# Reshaping a nanobody against a Chromatiales DUF3303 protein

The starting design is a 116-residue nanobody (VHH) that sits on a mostly helical face of its target, a DUF3303 domain-containing protein from Chromatiales. All structures and binding outcomes here come from computation, not measurement.

Target sequence: MKYLITISSRIGTEVPKPNDPPKLFAAVQAWNQLGLDEGRFDCVYGFSAGRGGVSIVNADSHEDLMRILRSSPMYHFANYDIQSLCDINTFWDIHLEAIS

Starting nanobody: EVKLVESGGGLVQPGGSLRLSCAASGSTFPLVAMGWYRQTPGKQRDLVADIYLEVLENYGDSVKGRFTISRDNTKNTVYLQMNSLKPEDTAVYYCYGFDSYSRDYWGQGTQVTVSS

The predicted pose of the binder on its target:
């Protein structure tokens, strides 16, 4: 299953500050690359204006998705918006069947 | 399945040094984190040190400045350099692993004894 994950950073708000931001950010970068290499992420992009990013995550369930997000070094410093995705051709096949 | 195998434990005099190694097998990709916990009889396991993705290190307060954790992702192996060992460091040391699905893995443990 595919999920659209929109990530917003909470760093600089009321959340606890990270102990070593440069090392934290490097760990998140390596975690993202590991997910890309494993095929766990289809893509990862940062917002050009900063403070967040977006990814497409492959998970077998919502519970597996929770486990994947919880493994991130950024987990305690981020908010997540989660949308489930479907195959676009299958989407139109179903829609066309419903109106025919 | 991920398996963790420790080595390098033993008997050492106070002020001495040991280097622990732990190799992970059964995973195609590196674990997100690896580390070491220790346990004395009748107590819970305590964090000694862990390291996320070769970069982000955490140490227990009692070992800061004496122990150094490092990791080689090409060998899927974590190391603990233990210097200035004290009798209080005597424990069973367990390798710890954490994967991309937030699953914990534990080694069988290796005994470290600091005694004259």
């Amino acid at each position: 299953m595919k999920y659209l994950i929109t990530i917003s950073s909470r760093i600089g708000t009321e959340v606890p500050k990270p102990n070593d931001p440069p090392k934290l950010f490097a760990a998140v970068q390596a975690w993202n690359q590991l997910g890309l290499d494993e095929g766990r992420f289809d893509c990862v992009y940062g917002f050009s204006a900063g403070r967040g990013g977006v990814s497409i995550v492959n998970a077998d369930s919502h519970e597996d998705l929770m486990r994947i997000l919880r493994s991130s070094p950024m987990y305690h410093f981020a908010n997540y918006d989660i949308q489930s995705l479907c195959d676009i051709n299958t989407f139109w096949d179903i829609h066309l069947e419903a109106i025919s | 399945e991920v398996k963790l195998v420790e080595s390098g434990g033993g008997l050492v005099q106070p002020g001495g040094s040991l280097r622990l190694s732990c190799a992970a097998s059964g995973s195609t990709f590196p674990l997100v984190a690896m580390g070491w916990y220790r346990q004395t009889p009748g107590k819970q396991r305590d964090l000694v040190a862990d390291i996320y993705l070769e970069v982000l290190e955490n140490y227990g307060d009692s070992v800061k400045g004496r122990f150094t954790i490092s990791r080689d992702n090409t060998k899927n192996t974590v190391y603990l350099q233990m210097n200035s060992l004290k009798p209080e460091d005597t424990a069973v040391y367990y390798c710890y692993g954490f994967d991309s699905y937030s699953r914990d893995y534990w080694g069988q443990g290796t005994q470290v004894t600091v005694s004259s």

Numbering is sequential along each chain, not by an antibody scheme. In CDR1, Phe29 lies against target Leu34, Asp37 and Glu38, and Val32 against target Trp31. In CDR2, Leu53 meets target Ala30 and Trp31, while Val55 reaches target Lys23. CDR3 places Phe98, Ser100, Tyr101 and Ser102 around target Arg40, Arg67, Ile68, Arg70 and Ser71.

Each round makes replacements in the nanobody and is compared with the current lead, the best design so far.

## Round 1: D99H+S100N

In CDR3, Asp99 grazes target Ser71, while Ser100 hydrogen-bonds to target Arg40 and, through the backbone, to Ser71. In what direction, if any, would D99H+S100N move binding?

Sharply downward, the prediction says. No reliable pose emerges, and the two replacements cannot be judged separately. The starting design stays the lead.

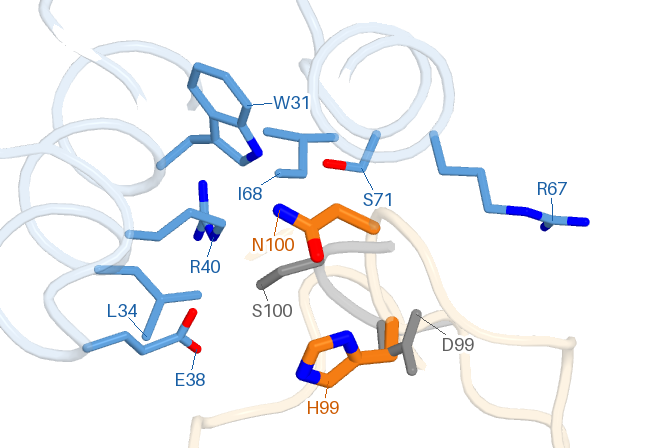
D99H+S100N overlaid on the earlier pose near target Arg40 and Ser71, with old side chains gray, new ones orange and target residues blue. Dashes in these pictures mark polar contacts in a single prediction; the discussion ignores those that don't recur across predictions.

## Round 2: F98N

Phe98 in CDR3 rests against target Ser71. How does F98N change affinity?

It lowers predicted affinity and is dropped. Asn98 keeps no steady contact, and nanobody Ser102 stops packing against target Arg67. Nanobody Tyr52 and Val55 gain contacts, but these apparently cannot make up for the broad aromatic surface lost.

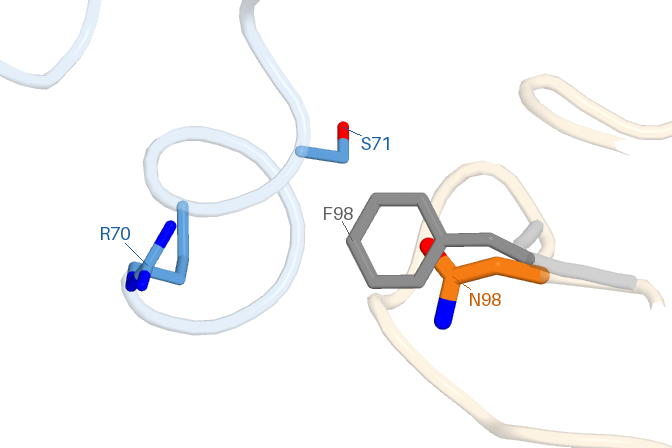
F98N beside target Arg70 and Ser71.

## Round 3: D99S

Asp99 has only its faint contact with target Ser71. In which direction does D99S alone push binding?

Steeply downward in the model, which finds no convincing pose, so Asp99 stays. Its target contacts do not explain this. The aspartate may help hold CDR3 in shape.

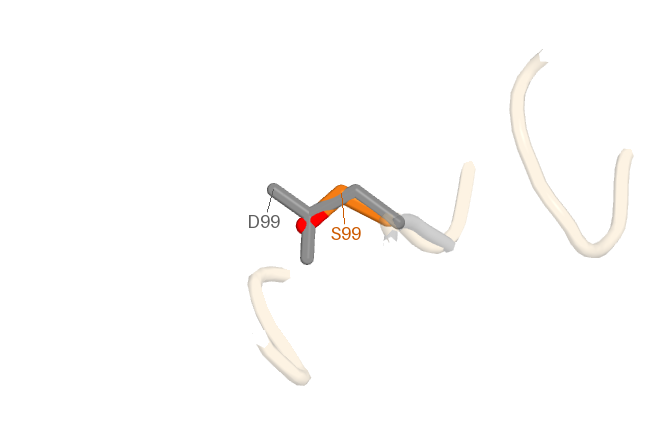
D99S overlaid on the earlier pose, with no target residue close enough to draw.

## Round 4: Y101N

Tyr101 in CDR3 lies against target Arg40 and Ile68. Is Y101N likely to strengthen binding?

No, it is predicted to weaken it, and tyrosine is kept. Asn101 only brushes target Asp64, Arg67 and Ile68, and nanobody Ser100 loses its packing against Arg40. Asparagine is probably too short to fill this space.

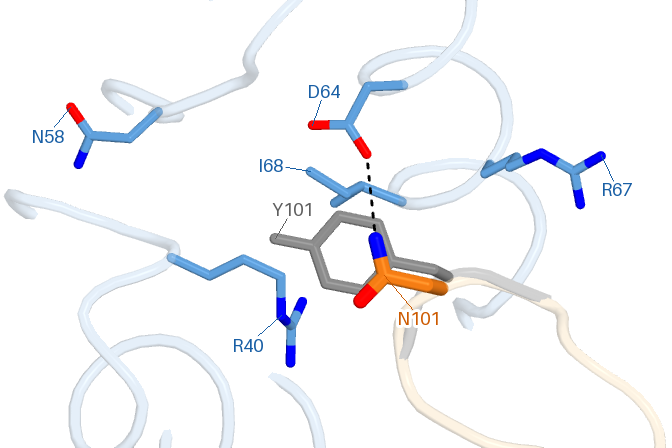
Y101N among target Arg40, Asp64, Arg67 and Ile68.

## Round 5: S100A

Ser100 both packs against and hydrogen-bonds to target Arg40. Which way, if any, would S100A move binding?

Downward, by prediction, so serine remains. Ala100 keeps the packing and the backbone bond to target Ser71 but loses the bond to Arg40. That suggests the hydroxyl is useful beside the arginine's charged tip.

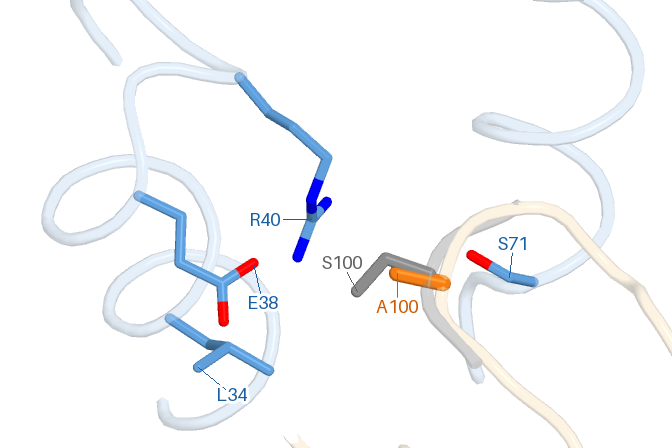
S100A near target Arg40 and Ser71.

## Round 6: S102V

Ser102 in CDR3 hydrogen-bonds to the backbone of target Arg67 and Ser71 and nestles against Arg67 and Arg70. What does S102V do to affinity?

Computed affinity falls a long way, no dependable pose remains, and the lead is unchanged. Valine adds bulk and has no hydroxyl, either of which could spoil a close fit to the target backbone.

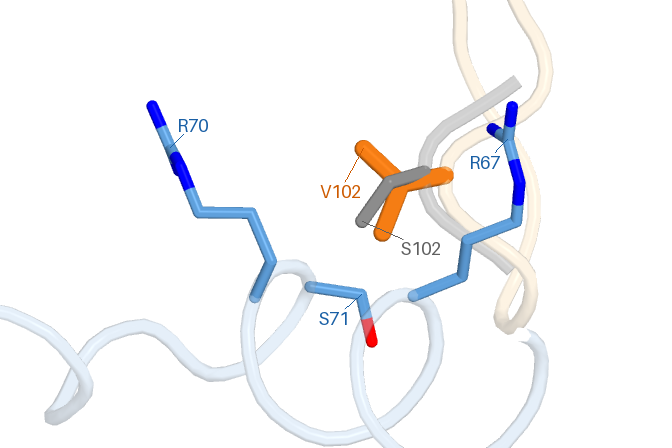
S102V overlaid on the earlier pose by target Arg67, Arg70 and Ser71.

## Round 7: Y52W

Tyr52 in CDR2 just reaches target Pro73. In which direction does Y52W push binding?

Upward, according to the model, and this variant becomes the current lead. Trp52 packs against Pro73, plausibly because its larger ring system offers the proline a broader nonpolar face. Nanobody Val55 also trades target Lys23 for Ala26 and Ala27.

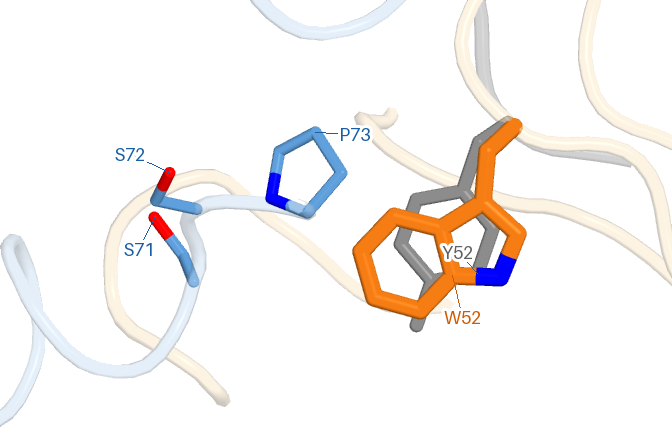
Y52W beside target Ser71, Ser72 and Pro73.

## Round 8: L53I

In the current lead, Leu53 of CDR2 covers target Ala27, Ala30 and Trp31. Is L53I likely to strengthen binding?

No, a large loss is predicted, and leucine stays. Ile53 touches the same three residues, so the contacts do not account for it. Branching next to the backbone might strain the loop or worsen the fit.

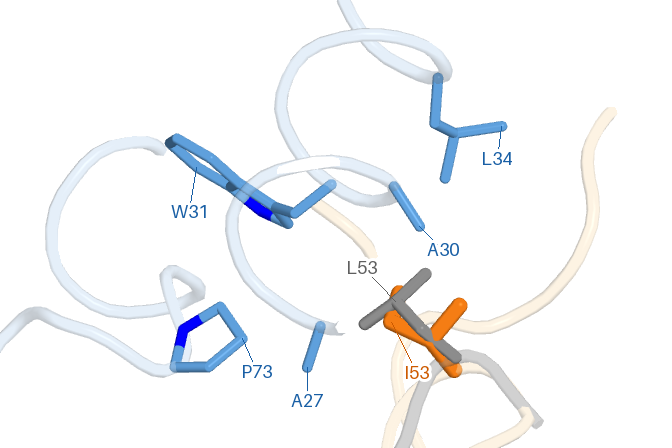
L53I against target Ala27, Ala30 and Trp31.

## Round 9: V32F

Val32 in CDR1 sits against target Trp31. Where, if anywhere, would V32F move binding?

Far downward in the prediction, with no trustworthy pose, so valine is retained. Although phenylalanine is also hydrophobic, there may be too little room for its ring.

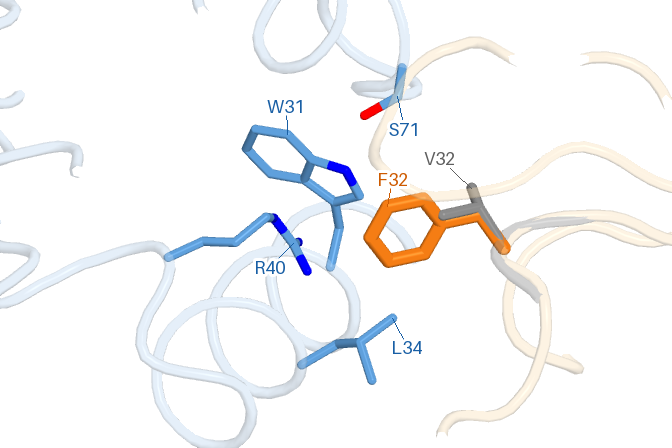
V32F overlaid on the earlier pose near target Trp31 and Leu34.

## Round 10: Y101R

Tyr101 lies against target Arg40 and Ile68 and makes a backbone hydrogen bond to Arg67. How does Y101R change affinity?

Predicted affinity stays about the same, and the lead keeps tyrosine. Arg101 preserves the Ile68 contact and the backbone bond, and adds a salt bridge to target Asp64. However, it brings positive charge close to target Arg40, which loses its hydrogen bond to nanobody Ser100. The gains and costs may cancel.

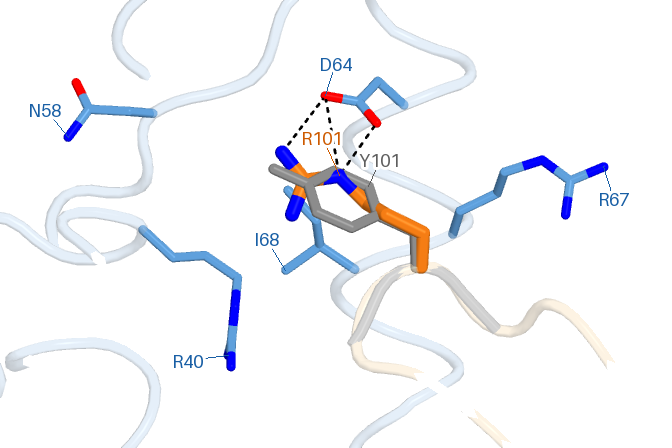
Y101R among target Arg40, Asp64, Arg67 and Ile68.

## Round 11: S102N

Ser102 still bonds to the backbone of target Arg67 and Ser71. In which direction does S102N push binding?

Strongly downward in the model, which cannot place the variant with confidence, so serine stays. Asparagine can form hydrogen bonds, which suggests that polarity is not enough and that size or geometry matters too.

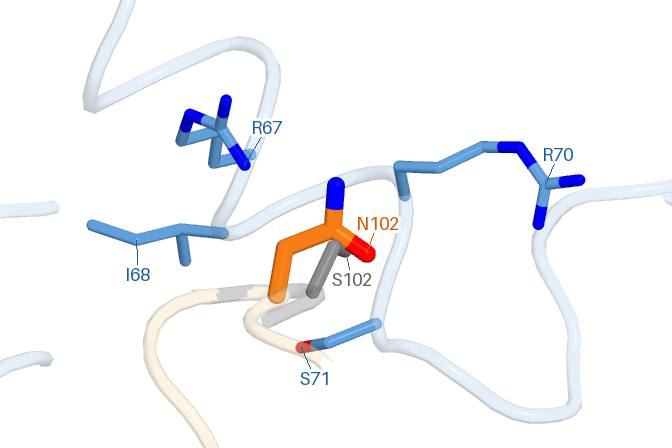
S102N overlaid on the earlier pose by target Arg67, Arg70 and Ser71.

## Round 12: L53P+F98V

Leu53 covers target Ala27, Ala30 and Trp31, and Phe98 meets target Ser71. Is L53P+F98V likely to strengthen binding?

No, predicted binding is much weaker, no credible pose appears, and the pair is discarded. Proline could distort CDR2 and valine offers less surface than phenylalanine, but their effects cannot be separated.

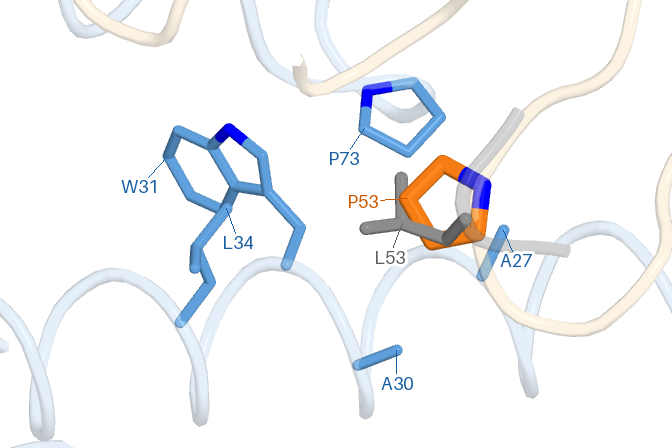
L53P overlaid on the earlier pose near target Ala27, Ala30 and Trp31.

## Round 13: W52A

Trp52 rests on target Pro73. In what direction, if any, would W52A move binding?

Far downward, the calculation indicates, leaving no reliable pose, and tryptophan is kept. The order of tryptophan, then tyrosine, then alanine suggests that this site rewards a large aromatic surface.

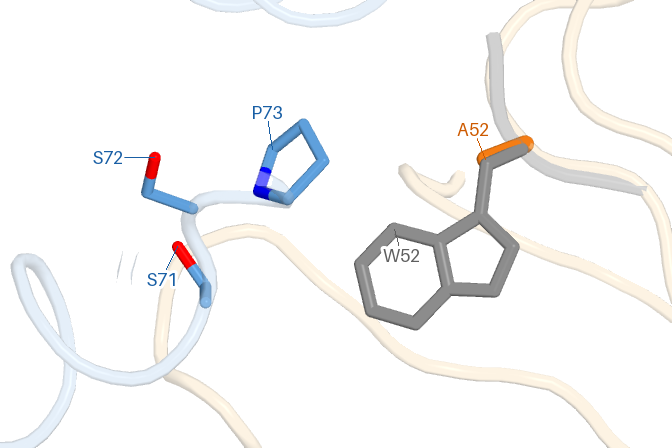
W52A overlaid on the earlier pose beside target Ser71, Ser72 and Pro73.

## Round 14: S102T

Ser102 sits against target Arg67 and Arg70, bonded to the target backbone. How does S102T change affinity?

It greatly lowers predicted affinity and yields no settled pose, so the lead stands. Threonine keeps the hydroxyl and adds only a methyl group. With valine and asparagine faring similarly, the simplest inference is that the site has room for little more than serine.

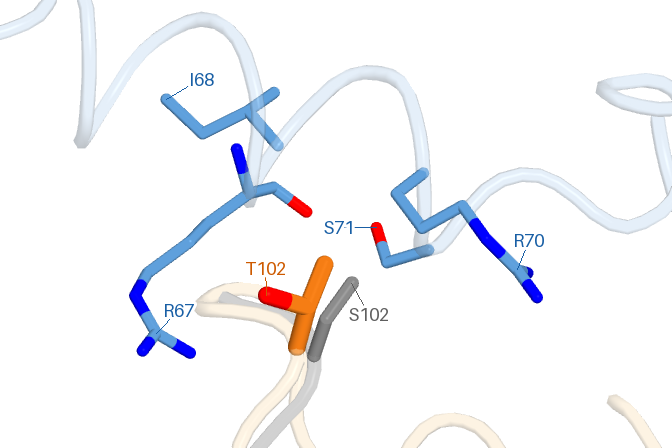
S102T overlaid on the earlier pose by target Arg67, Arg70 and Ser71.

## Round 15: S100Y

Ser100 hydrogen-bonds to target Arg40 and, through the backbone, to Ser71. Which way does S100Y push binding?

Downward in the model, and it is not adopted. Tyr100 packs against target Trp31, Leu34 and Arg40, keeps the Ser71 bond and adds one to the Trp31 backbone. Like alanine, though, it loses the hydrogen bond to Arg40, which may matter more than the added surface.

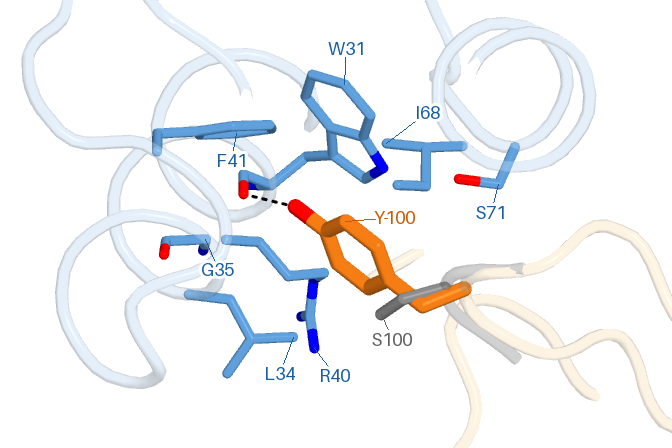
S100Y among target Trp31, Leu34, Arg40 and Ser71.

## Round 16: L53F

Leu53 lies across target Ala27, Ala30 and Trp31. Is L53F likely to strengthen binding?

Yes, the prediction improves, and Phe53 joins Trp52 in the current lead. The ring keeps those contacts and reaches target Leu34. It probably covers this hydrophobic helix face more fully, without isoleucine's branch next to the backbone. Elsewhere, nanobody Leu56 meets target Ala27, and Ser100 gains a hydrogen bond to target Glu38.

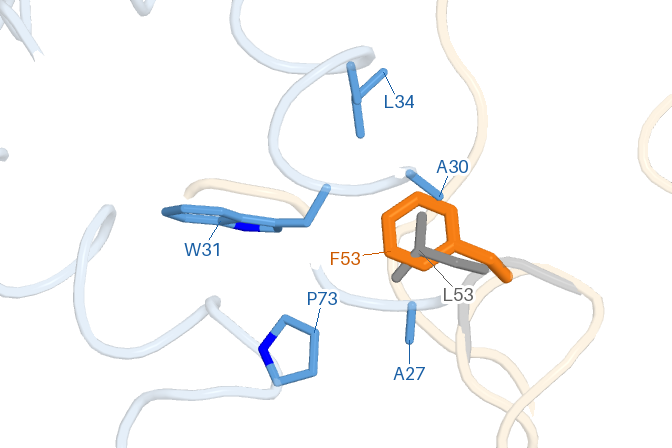
L53F against target Ala27, Ala30, Trp31 and Leu34.

## Round 17: P30Y+V55I

Pro30 in CDR1 skims target Leu34, and Val55 in CDR2 touches target Ala26 and Ala27. In what direction, if any, would P30Y+V55I move binding?

Upward, by prediction, and both replacements enter the current lead. Tyr30 packs against Leu34, Ile55 meets target Lys23 and Ala26, and nanobody Trp52 extends over target Ser71 and Ser72. Meanwhile, nanobody Phe29 lets go of target Leu34, Asp37 and Glu38. Fuller packing along the helix may explain the gain, but neither replacement can be credited alone.

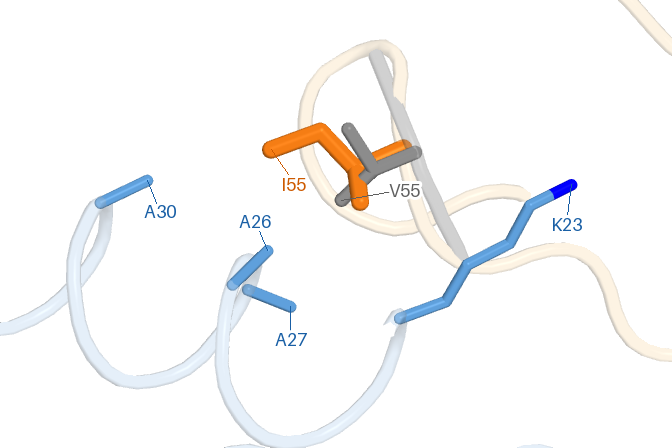
V55I beside target Lys23, Ala26, Ala27 and Ala30.

## Round 18: Y30F+L56V

Tyr30 rests on target Leu34, while Leu56 in CDR2 spans target Lys23, Leu24 and Ala27. How does Y30F+L56V change affinity?

It lowers predicted affinity, so neither is kept. Phe30 still meets Leu34, but Val56 holds only Lys23, and nanobody Trp52 loses target Ser72. Valine's shorter reach is a plausible cause, though the missing tyrosine hydroxyl could also contribute.

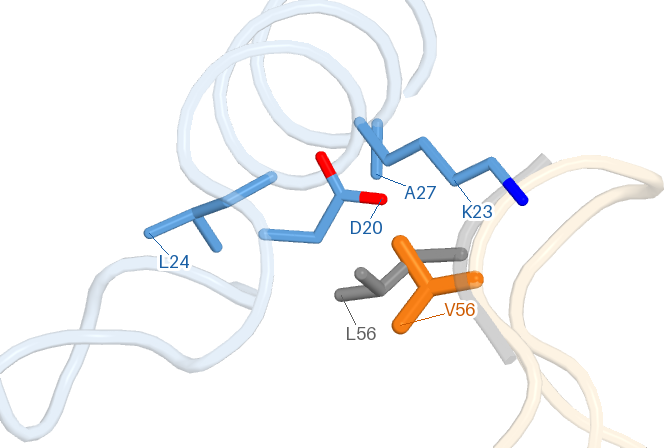
L56V near target Lys23, Leu24 and Ala27.

## The best design

The lead from round 17, carrying P30Y+Y52W+L53F+V55I, is the best overall. It has a confidently modelled interface and is predicted to bind far better than the starting design.

Final nanobody: EVKLVESGGGLVQPGGSLRLSCAASGSTFYLVAMGWYRQTPGKQRDLVADIWFEILENYGDSVKGRFTISRDNTKNTVYLQMNSLKPEDTAVYYCYGFDSYSRDYWGQGTQVTVSS

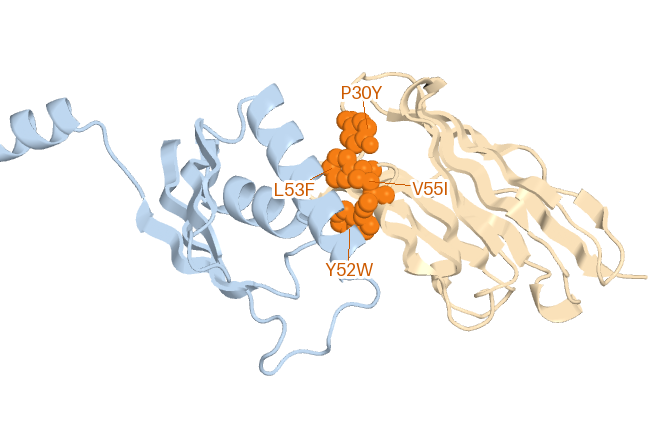
The whole final complex, with the target pale blue, the nanobody pale orange and side chains that differ from the start as orange spheres.

## What does this target want from a binder?

The predictions favor generous hydrophobic coverage of the target helix from Lys23 to Leu34. Nanobody Phe53 lies at its center, flanked by Tyr30, Ile55 and Leu56, although those three were tested only in paired replacements. Large aromatics also suit the target's Ser71 to Pro73 stretch, with tryptophan at nanobody position 52 and phenylalanine at 98.

In CDR3, the predictions favor a precise polar fit: serine at 100 to bond with target Arg40, and serine at 102 against the target backbone. Position 101 suits a side chain long enough to pack on target Ile68, with tyrosine and arginine about equal. Asp99 is worth keeping despite its minimal contact.

The modelled results argue against enlarging nanobody Ser102 or Val32, shrinking positions 52, 98 or 101, putting isoleucine at 53, and trading the Ser100 bond to target Arg40 for extra bulk.